The target is a nonstructural protein from Microvirus sp.

Target sequence: MQLVALSVFDLKGEFFFPPFFARNEQEGRRSFMNLCRDKSTNIGLNPDDFNLLSIGSFDDSTGLFSPNANGVALFLCNGSSAITP

Starting nanobody, numbered sequentially along the chain: QVQLVESGGGLVQAGGSLRLSCVVSGSISSLAIMGWYRQAPGKQRELVAAIWWKGYTKYVDSVKGRFTISKDNAKKTVYLQMNSLKPEDTADYFCNLQQMTRDGLEVWGQGTQVTVSS

Predicted complex (target, then binder):
Amino acid sequence: MQLVALSVFDLKGEFFFPPFFARNEQEGRRSFMNLCRDKSTNIGLNPDDFNLLSIGSFDDSTGLFSPNANGVALFLCNGSSAITP
Amino acid sequence: QVQLVESGGGLVQAGGSLRLSCVVSGSISSLAIMGWYRQAPGKQRELVAAIWWKGYTKYVDSVKGRFTISKDNAKKTVYLQMNSLKPEDTADYFCNLQQMTRDGLEVWGQGTQVTVSS
């Protein structure tokens, strides 16, 4: 199965968090939005300082990682998207 | 609005050199990734080279040692120096900008044609 590899970018700290994986992009977005609503986390305290990006895919049958076709991380959303429509 | 304008394409003999330029109009974040992509007829667009805001670079294997990506932040311009050109480098070359901002802006240029004749 191909998993989506995702990372959170800290706009103030200028670094990518260690990656996490989801079954699809929508599941990854939901996980990120939950972090943005959790005021016990750094992300939840300042959600608009953080972006969710797709960084590749991982095949859990082979253990192989593939970067995005365009070769770079792809923006998905900012943490402000979790606060209100 | 941010716009990208490429220039420097043209016809060149194999073994020759070209330098592509991509000028950015509008506001650019200091946290920008700029890149060159190419698309030959009947093929999908592929990454050629990218440069991160701190100067890290990435190249597709087929151009390593021949092409060099660089940028001039004061001129808001990214360059692709293409040396030792081969007919297989013939393609439309597109500039891309991805900004690490809250909006995550991605912009493509309209492209510049490079034709390498034997």
């Amino acid at each position: 199965m191909q998993l989506v590899a995702l990372s959170v970018f800290d706009l103030k700290g200028e670094f990518f968090f260690p990656p996490f994986f989801a079954r699809n992009e929508q599941e990854g977005r939901r996980s990120f939005m939950n972090l943005c609503r959790d005021k016990s986390t750094n992300i939840g305290l300042n959600p608009d300082d953080f972006n969710l990006l797709s960084i590749g895919s991982f095949d859990d049958s082979t253990g192989l990682f593939s970067p995005n076709a365009n070769g770079v991380a792809l923006f998905l959303c900012n943490g402000s998207s979790a606060i209100t429509p | 609005q941010v716009q990208l304008v490429e220039s420097g394409g043209g016809l060149v003999q194999a073994g020759g050199s070209l330098r592509l330029s991509c000028v950015v109009s509008g506001s650019i974040s200091s946290l920008a990734i700029m890149g060159w992509y190419r698309q030959a007829p009947g093929k999908q667009r592929e990454l050629v080279a990218a440069i991160w805001w701190k100067g890290y670079t990435k190249y597709v294997d087929s151009v390593k040692g021949r092409f060099t990506i660089s940028k001039d932040n004061a001129k808001k311009t990214v360059y692709l120096q293409m040396n030792s050109l081969k007919p297989e480098d013939t393609a439309d070359y597109f500039c891309n900008l991805q900004q690490m901002t809250r909006d995550g802006l991605e912009v493509w240029g309209q492209g510049t044609q490079v034709t390498v004749s034997s």

All structures here are computed, and every effect on binding is a prediction that no experiment has checked.

The first variant makes two CDR3 substitutions, Gln98→Arg and Met100→Leu, and is a poorer predicted binder than the starting design. Gln98 hydrogen-bonds to the backbone of target Ala73, whereas arginine rests against target Val72. Met100 lies against a hydrophobic patch formed by target Phe9, Phe16 and Leu53, and the shorter, branched leucine keeps only Phe9. Either the lost hydrogen bond or the reduced packing could be responsible.

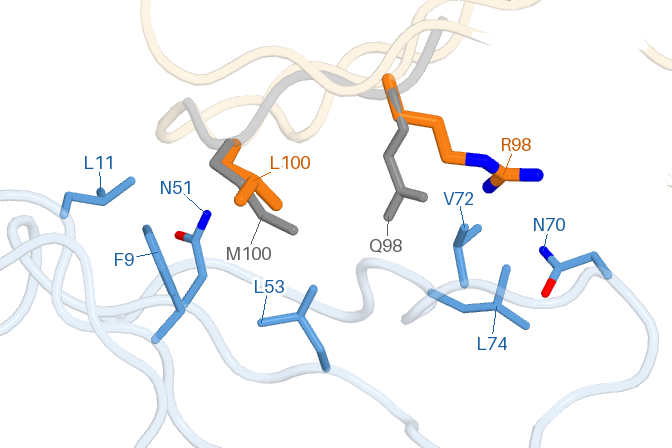
Met100→Leu and Gln98→Arg, with old side chains in gray, new ones in orange, and target residues including Phe9, Leu53 and Val72 in blue. The close-ups each come from a single predicted structure, whose polar contacts are dashed; the text counts only contacts that most of the models share.

The starting design remains the parent sequence, and adding Gln98→Ile and Thr101→Tyr to it lowers predicted affinity. The variant has no reliable placement on the target, so its contacts are unknown. Isoleucine cannot reproduce glutamine's hydrogen bond to target Ala73. Thr101 bonds to target Asn51 through its backbone, which tyrosine could in principle still do.

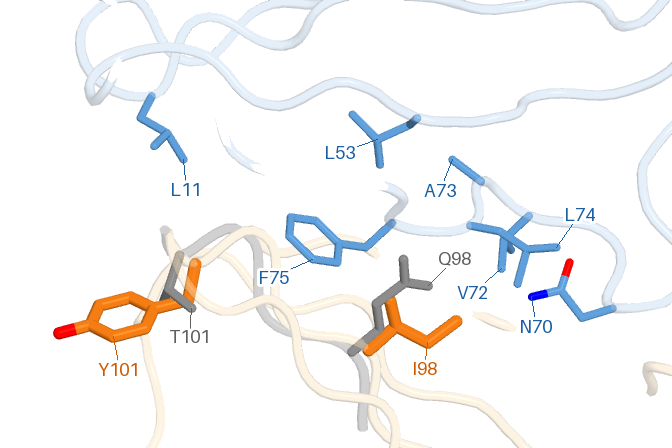
Gln98→Ile and Thr101→Tyr, with target Leu11, Val72, Ala73 and Phe75.

With Gln98→Glu and Gly104→Arg, predicted affinity is much lower, and the modeled complex is uncertain. Glutamate lacks the amide hydrogens that glutamine can donate to the backbone of target Ala73. Gly104 only grazes target Phe75, but replacing it with a long, charged residue may restrict the shapes CDR3 can adopt.

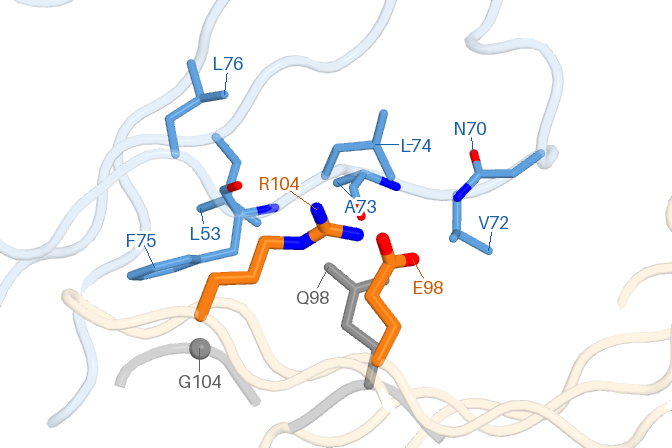
Gln98→Glu and Gly104→Arg, overlaid on the parent's pose, with target Val72, Ala73 and Phe75.

Gln98→Leu and Gly104→Thr, at the same positions, give a poorer predicted binder. Threonine gains a hydrogen bond to target Asn51 and packs against target Phe75, while leucine loses the bond to target Ala73 and hardly reaches that residue. The added contacts apparently do not make up for the lost bond or for glycine's flexibility.

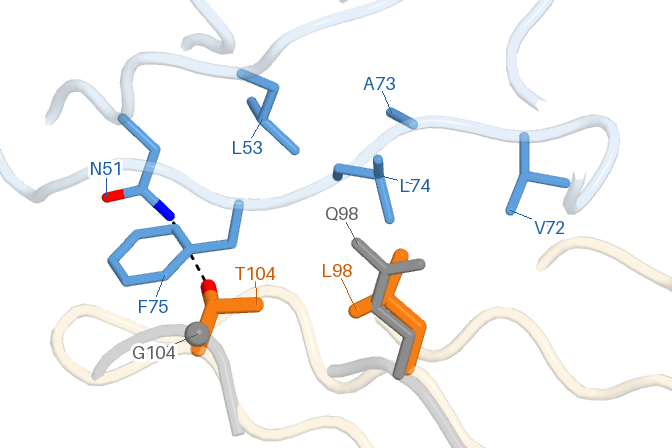
Gln98→Leu and Gly104→Thr, with target Asn51, Ala73 and Phe75.

Pairing Leu31→Phe in CDR1 with Arg102→Ile in CDR3 makes a far poorer predicted binder. In the parent sequence, Leu31 sits against target Phe9 and Glu14. Arg102 forms salt bridges with target Asp48 and Asp49, hydrogen-bonds to the Asp48 backbone and leans on target Asn78. No dependable pose emerges for the variant, but isoleucine can supply neither the charge nor the hydrogen bond, a likely cost whatever phenylalanine does.

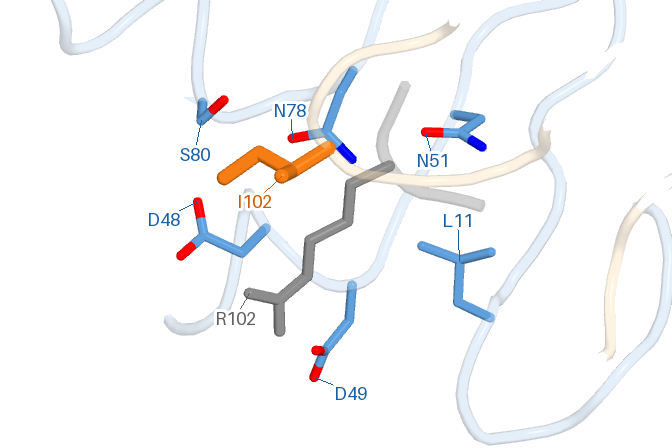
Arg102→Ile, with target Asp48, Asp49 and Asn78.

Tyr56→Ala in CDR2 and Asp103→Lys in CDR3 together raise predicted affinity, and this variant becomes the parent sequence. The contacts do not explain the gain. Position 56 makes no consistent contact before or after, and position 103 only brushes target Phe75 either way. Reversing a negative charge may suit a loop that approaches target Asp48 and Asp49, but that is conjecture.

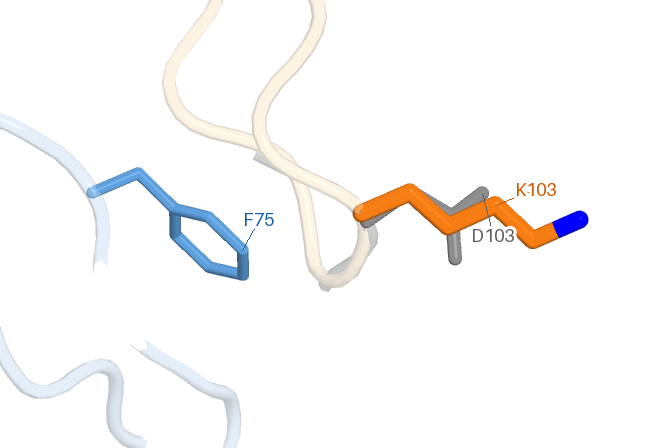
Asp103→Lys, with target Phe75.

On this new parent sequence, Gln98→Arg with Arg102→Pro gives much lower predicted affinity, and the binder cannot be placed with confidence. Gln98 by now makes only glancing contact with target Asn70, Val72 and Ala73. Arg102, although close to the like-charged target Lys12, still holds its salt bridges to Asp48 and Asp49. Proline removes that charge and constrains the backbone, making it the likelier source of the loss.

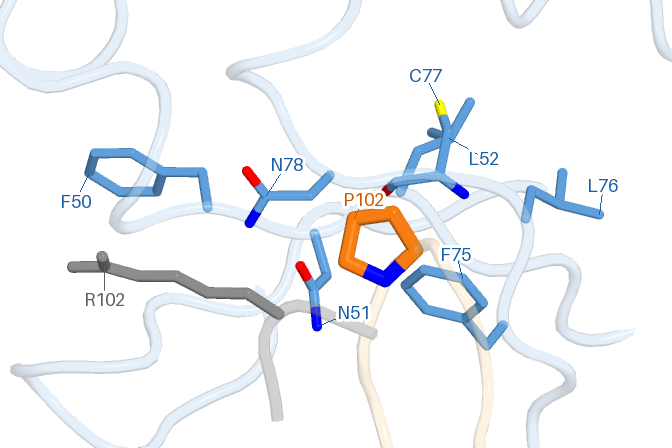
Arg102→Pro, overlaid on the parent's pose, with target Asn51, Phe75 and Asn78.

The variant carrying Leu31→Lys and Met100→Trp is a much poorer predicted binder. Both original residues touch target Phe9, so the two substitutions act on the same hydrophobic patch. Lysine brings a charge to its edge, and a rigid indole may not fit where flexible methionine does. Without a trustworthy pose, there is no evidence that lysine pairs with nearby target Glu14.

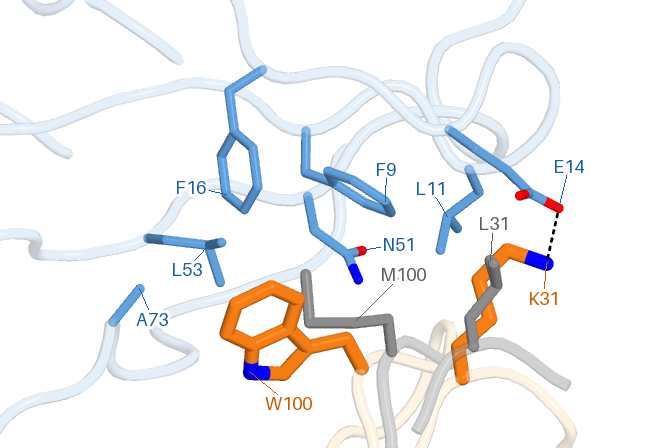
Met100→Trp and Leu31→Lys, with target Phe9, Glu14, Phe16 and Leu53.

Predicted affinity is far lower with Met100→Tyr and Arg102→Tyr, and the binding geometry is unresolved. Tyrosine cannot replace arginine's salt bridges to target Asp48 and Asp49, and its flat ring may adapt less readily than methionine to target Phe9, Phe16 and Leu53. The variant probably disturbs a charged anchor and a hydrophobic one at once.

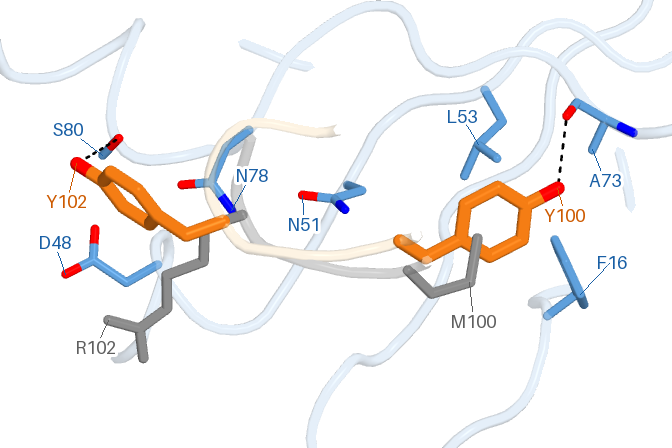
Arg102→Tyr and Met100→Tyr, with target Phe16, Asp48, Leu53 and Asn78.

Combining Met100→Pro with Gly104→Leu yields a far poorer predicted binder, with no well-defined position on the target. Proline lacks methionine's reach across the target's hydrophobic patch, and leucine adds bulk where glycine just meets target Phe75. Both also narrow the available backbone angles, which could distort the stretch of CDR3 between them, including Arg102.

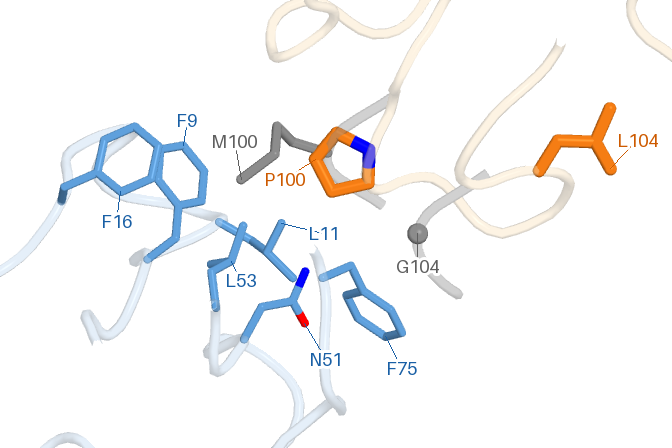
Met100→Pro and Gly104→Leu, overlaid on the parent's pose, with target Phe9, Phe16, Leu53 and Phe75.

When Thr101→Lys accompanies Arg102→Asn, predicted affinity is much lower. Lysine preserves the backbone hydrogen bond from position 101 to target Asn51. Asparagine stays against target Asn78 and gains a backbone hydrogen bond to it, but the interactions with target Asp48 and Asp49 disappear. That points to the loss of arginine as the main cost, although lysine is not tested alone.

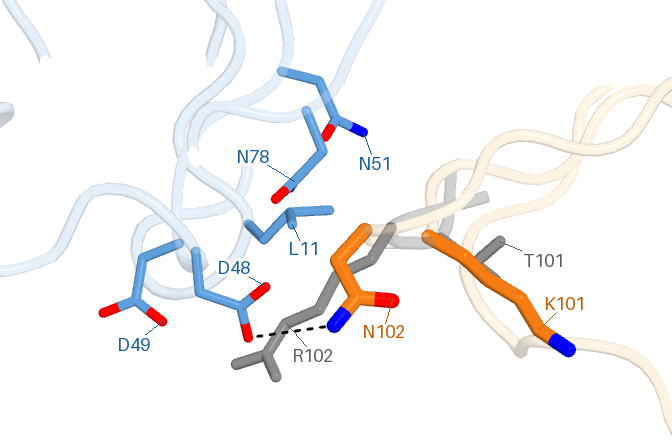
Arg102→Asn and Thr101→Lys, with target Asp48, Asp49, Asn51 and Asn78.

Ala50→Leu in CDR2 and Thr101→Asp leave predicted affinity about the same, and neither is carried forward. The backbone bond from position 101 to target Asn51 again survives. Leu50 packs against target Gly71 and Val72, where alanine scarcely reaches Val72, and binder Ile33 also settles onto Val72. In exchange, binder Trp52 loses its packing there and binder Lys58 loses its hydrogen bond to the Gly71 backbone. The gains and losses may simply cancel.

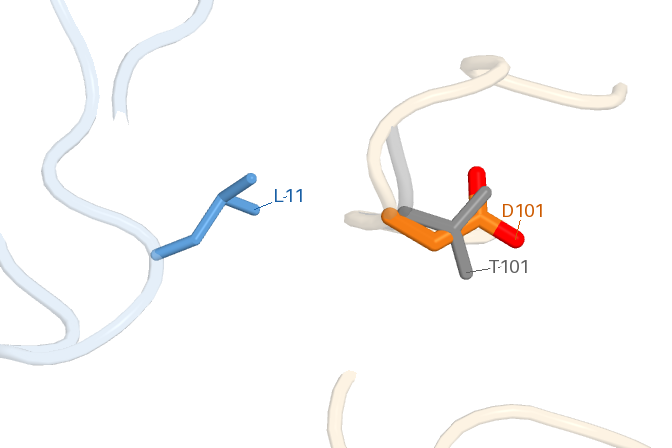
Thr101→Asp, with target Leu11.

Ala32→Asn in CDR1 with Gln98→Arg gives a better predicted binder, which becomes the parent sequence. Arginine turns glutamine's light contacts into packing against target Val72. Position 32 has no persistent target contact in either form, and neighboring Leu31 loses its packing on target Phe9. Arg98 offers the more visible explanation, though Asn32 could act indirectly. The result also suggests that the earlier Arg98 variants suffer from their partner substitutions or their sequence background.

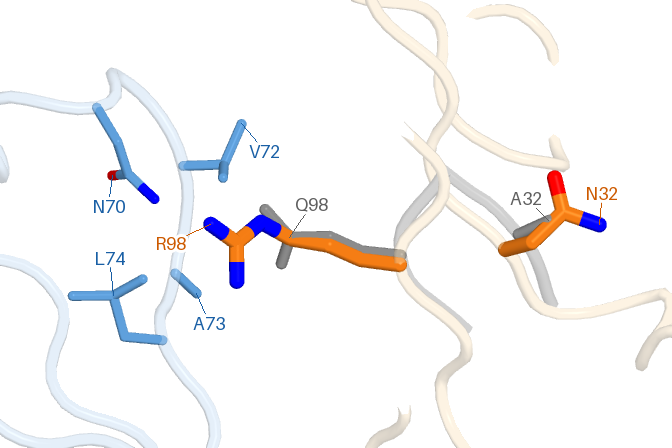
Gln98→Arg and Ala32→Asn, with target Asn70, Val72, Ala73 and Leu74.

Introducing Lys58→Arg in CDR2 and Thr101→Val lowers predicted affinity. Arginine keeps the hydrogen bond to the backbone of target Gly71 and adds packing against Gly71 and target Pro67. Valine retains the backbone bond to target Asn51. Since the existing interactions all persist, the contacts leave this decline unexplained.

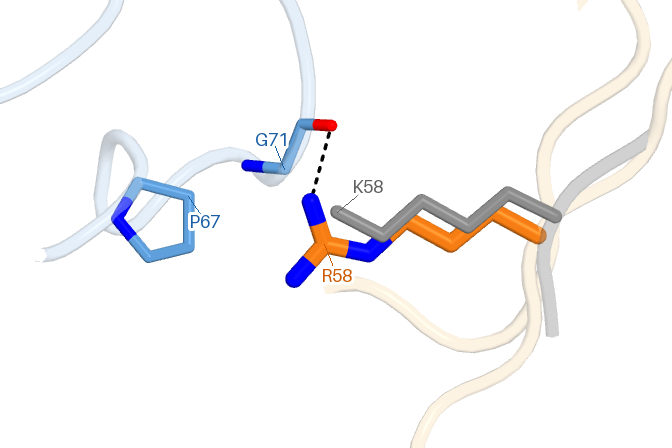
Lys58→Arg, with target Pro67 and Gly71.

Ile33→Pro in CDR1, together with Lys58→Arg, produces a much poorer predicted binder whose placement is unreliable. In the parent sequence, Ile33 lightly touches target Val72 and Lys58 bonds to target Gly71. The drop exceeds that of the previous Arg58 variant, so proline is the natural suspect, perhaps because it disrupts the backbone where CDR1 joins the framework.

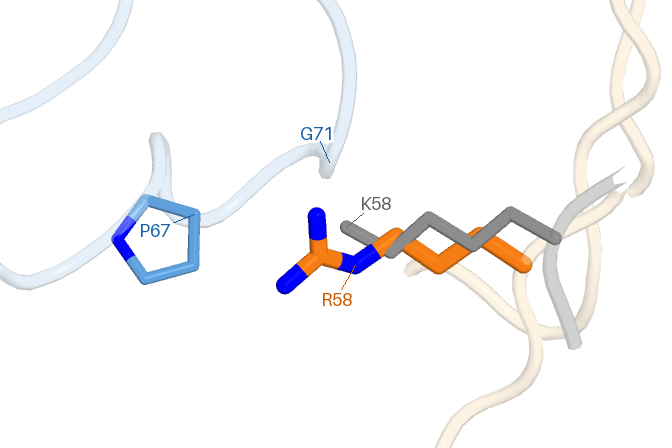
Lys58→Arg, shown beside Pro67 and Gly71 of the target.

With Leu31→Val and Ala50→Val, predicted affinity is higher, and both enter the parent sequence. Val31 keeps the contact with target Glu14, and Val50 packs against target Val72, which alanine only skims. Elsewhere, binder Trp53 gains contact with target Glu14 and binder Arg102 with target Leu11, while Lys58 loses its bond to target Gly71 and Met100 its packing on target Leu53. Valine may fill the space beside Val72 without displacing binder Trp52, as Leu50 appears to do, but the two substitutions cannot be credited separately.

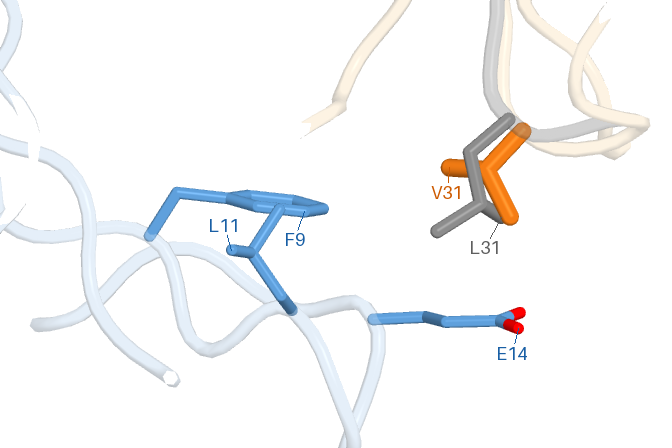
Leu31→Val, with target Phe9, Leu11 and Glu14.

The pair Lys103→Gln and Gly104→Gln makes a poorer predicted binder. Position 103 remains in marginal contact with target Phe75, while Gln104 now lies against that ring. As with Thr104, extra packing on Phe75 comes with no overall gain. The cost may lie in losing glycine's backbone freedom, lysine's positive charge, or both.

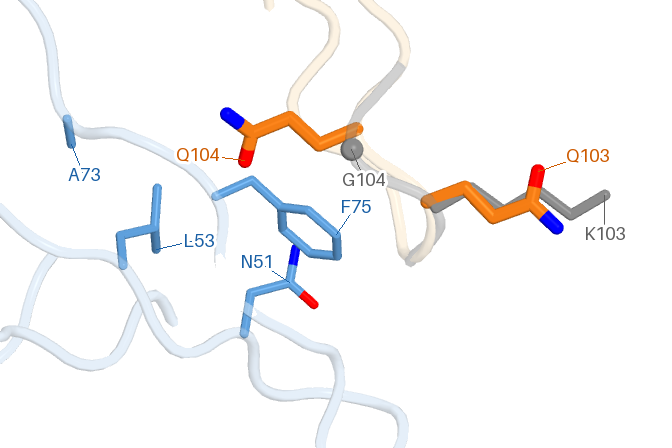
Gly104→Gln and Lys103→Gln, with target Asn51, Leu53, Ala73 and Phe75.

For Met100→Leu with Arg102→Pro, predicted affinity is lower. Leucine holds on to target Phe9 but loses Phe16, as it does in the first variant. Proline still rests against target Leu11 and Asn78, yet gives up the salt bridges to target Asp48 and Asp49 and the hydrogen bond to the Asp48 backbone. Each replacement does only part of the original residue's job, so both plausibly contribute.

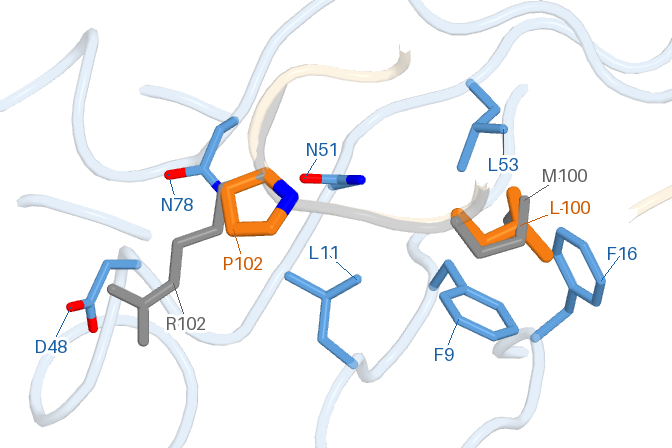
Arg102→Pro and Met100→Leu, with target Phe9, Leu11, Phe16, Asp48 and Asn78.

The best design overall carries Leu31→Val, Ala32→Asn, Ala50→Val, Tyr56→Ala, Gln98→Arg and Asp103→Lys. It is a far better predicted binder than the starting nanobody, and its interface is modeled with confidence.

Final sequence: QVQLVESGGGLVQAGGSLRLSCVVSGSISSVNIMGWYRQAPGKQRELVAVIWWKGATKYVDSVKGRFTISKDNAKKTVYLQMNSLKPEDTADYFCNLRQMTRKGLEVWGQGTQVTVSS

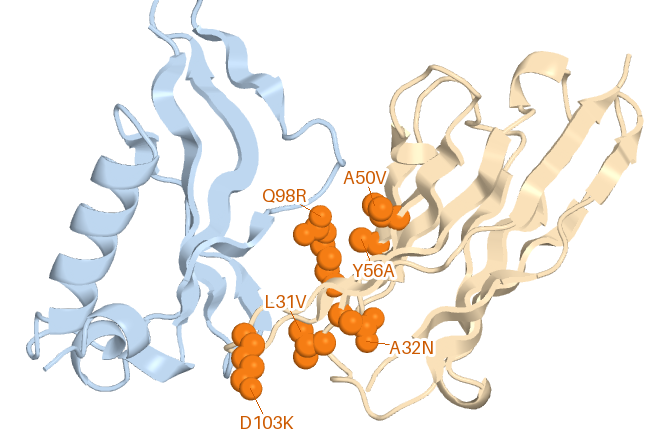
The whole final complex, with the target in pale blue, the binder in pale orange, and side chains that differ from the start as orange spheres.

Against this target, the predictions favor a CDR3 with two anchors. Arginine at binder position 102 pairs with the target's helical Asp48 and Asp49, and flexible, hydrophobic methionine at 100 covers Phe9 and Phe16 on the target's strands. Every variant that replaces either has lower predicted affinity, although each carries a second substitution. Between them, position 101 bonds to target Asn51 through its backbone, an interaction that several side chains preserve.

The predictions also favor close packing around Val72 in the target's loop, supplied by binder Ile33, Val50, Trp52 and the long side chain of Arg98, while framework Tyr37 hydrogen-bonds to the backbone of target Asn70. At target Glu14, the favored arrangement is a small hydrophobic residue at binder position 31 beside aromatic Trp53, which also touches target Phe9. Binder Asn32, Ala56 and Lys103 belong to the favored combinations without a clear interface role.

The changes to avoid, on these predictions, are removing the charge at binder position 102, putting shorter or aromatic residues at 100, introducing proline at 33, 100 or 102, and giving Gly104 a side chain, even one that adds contacts.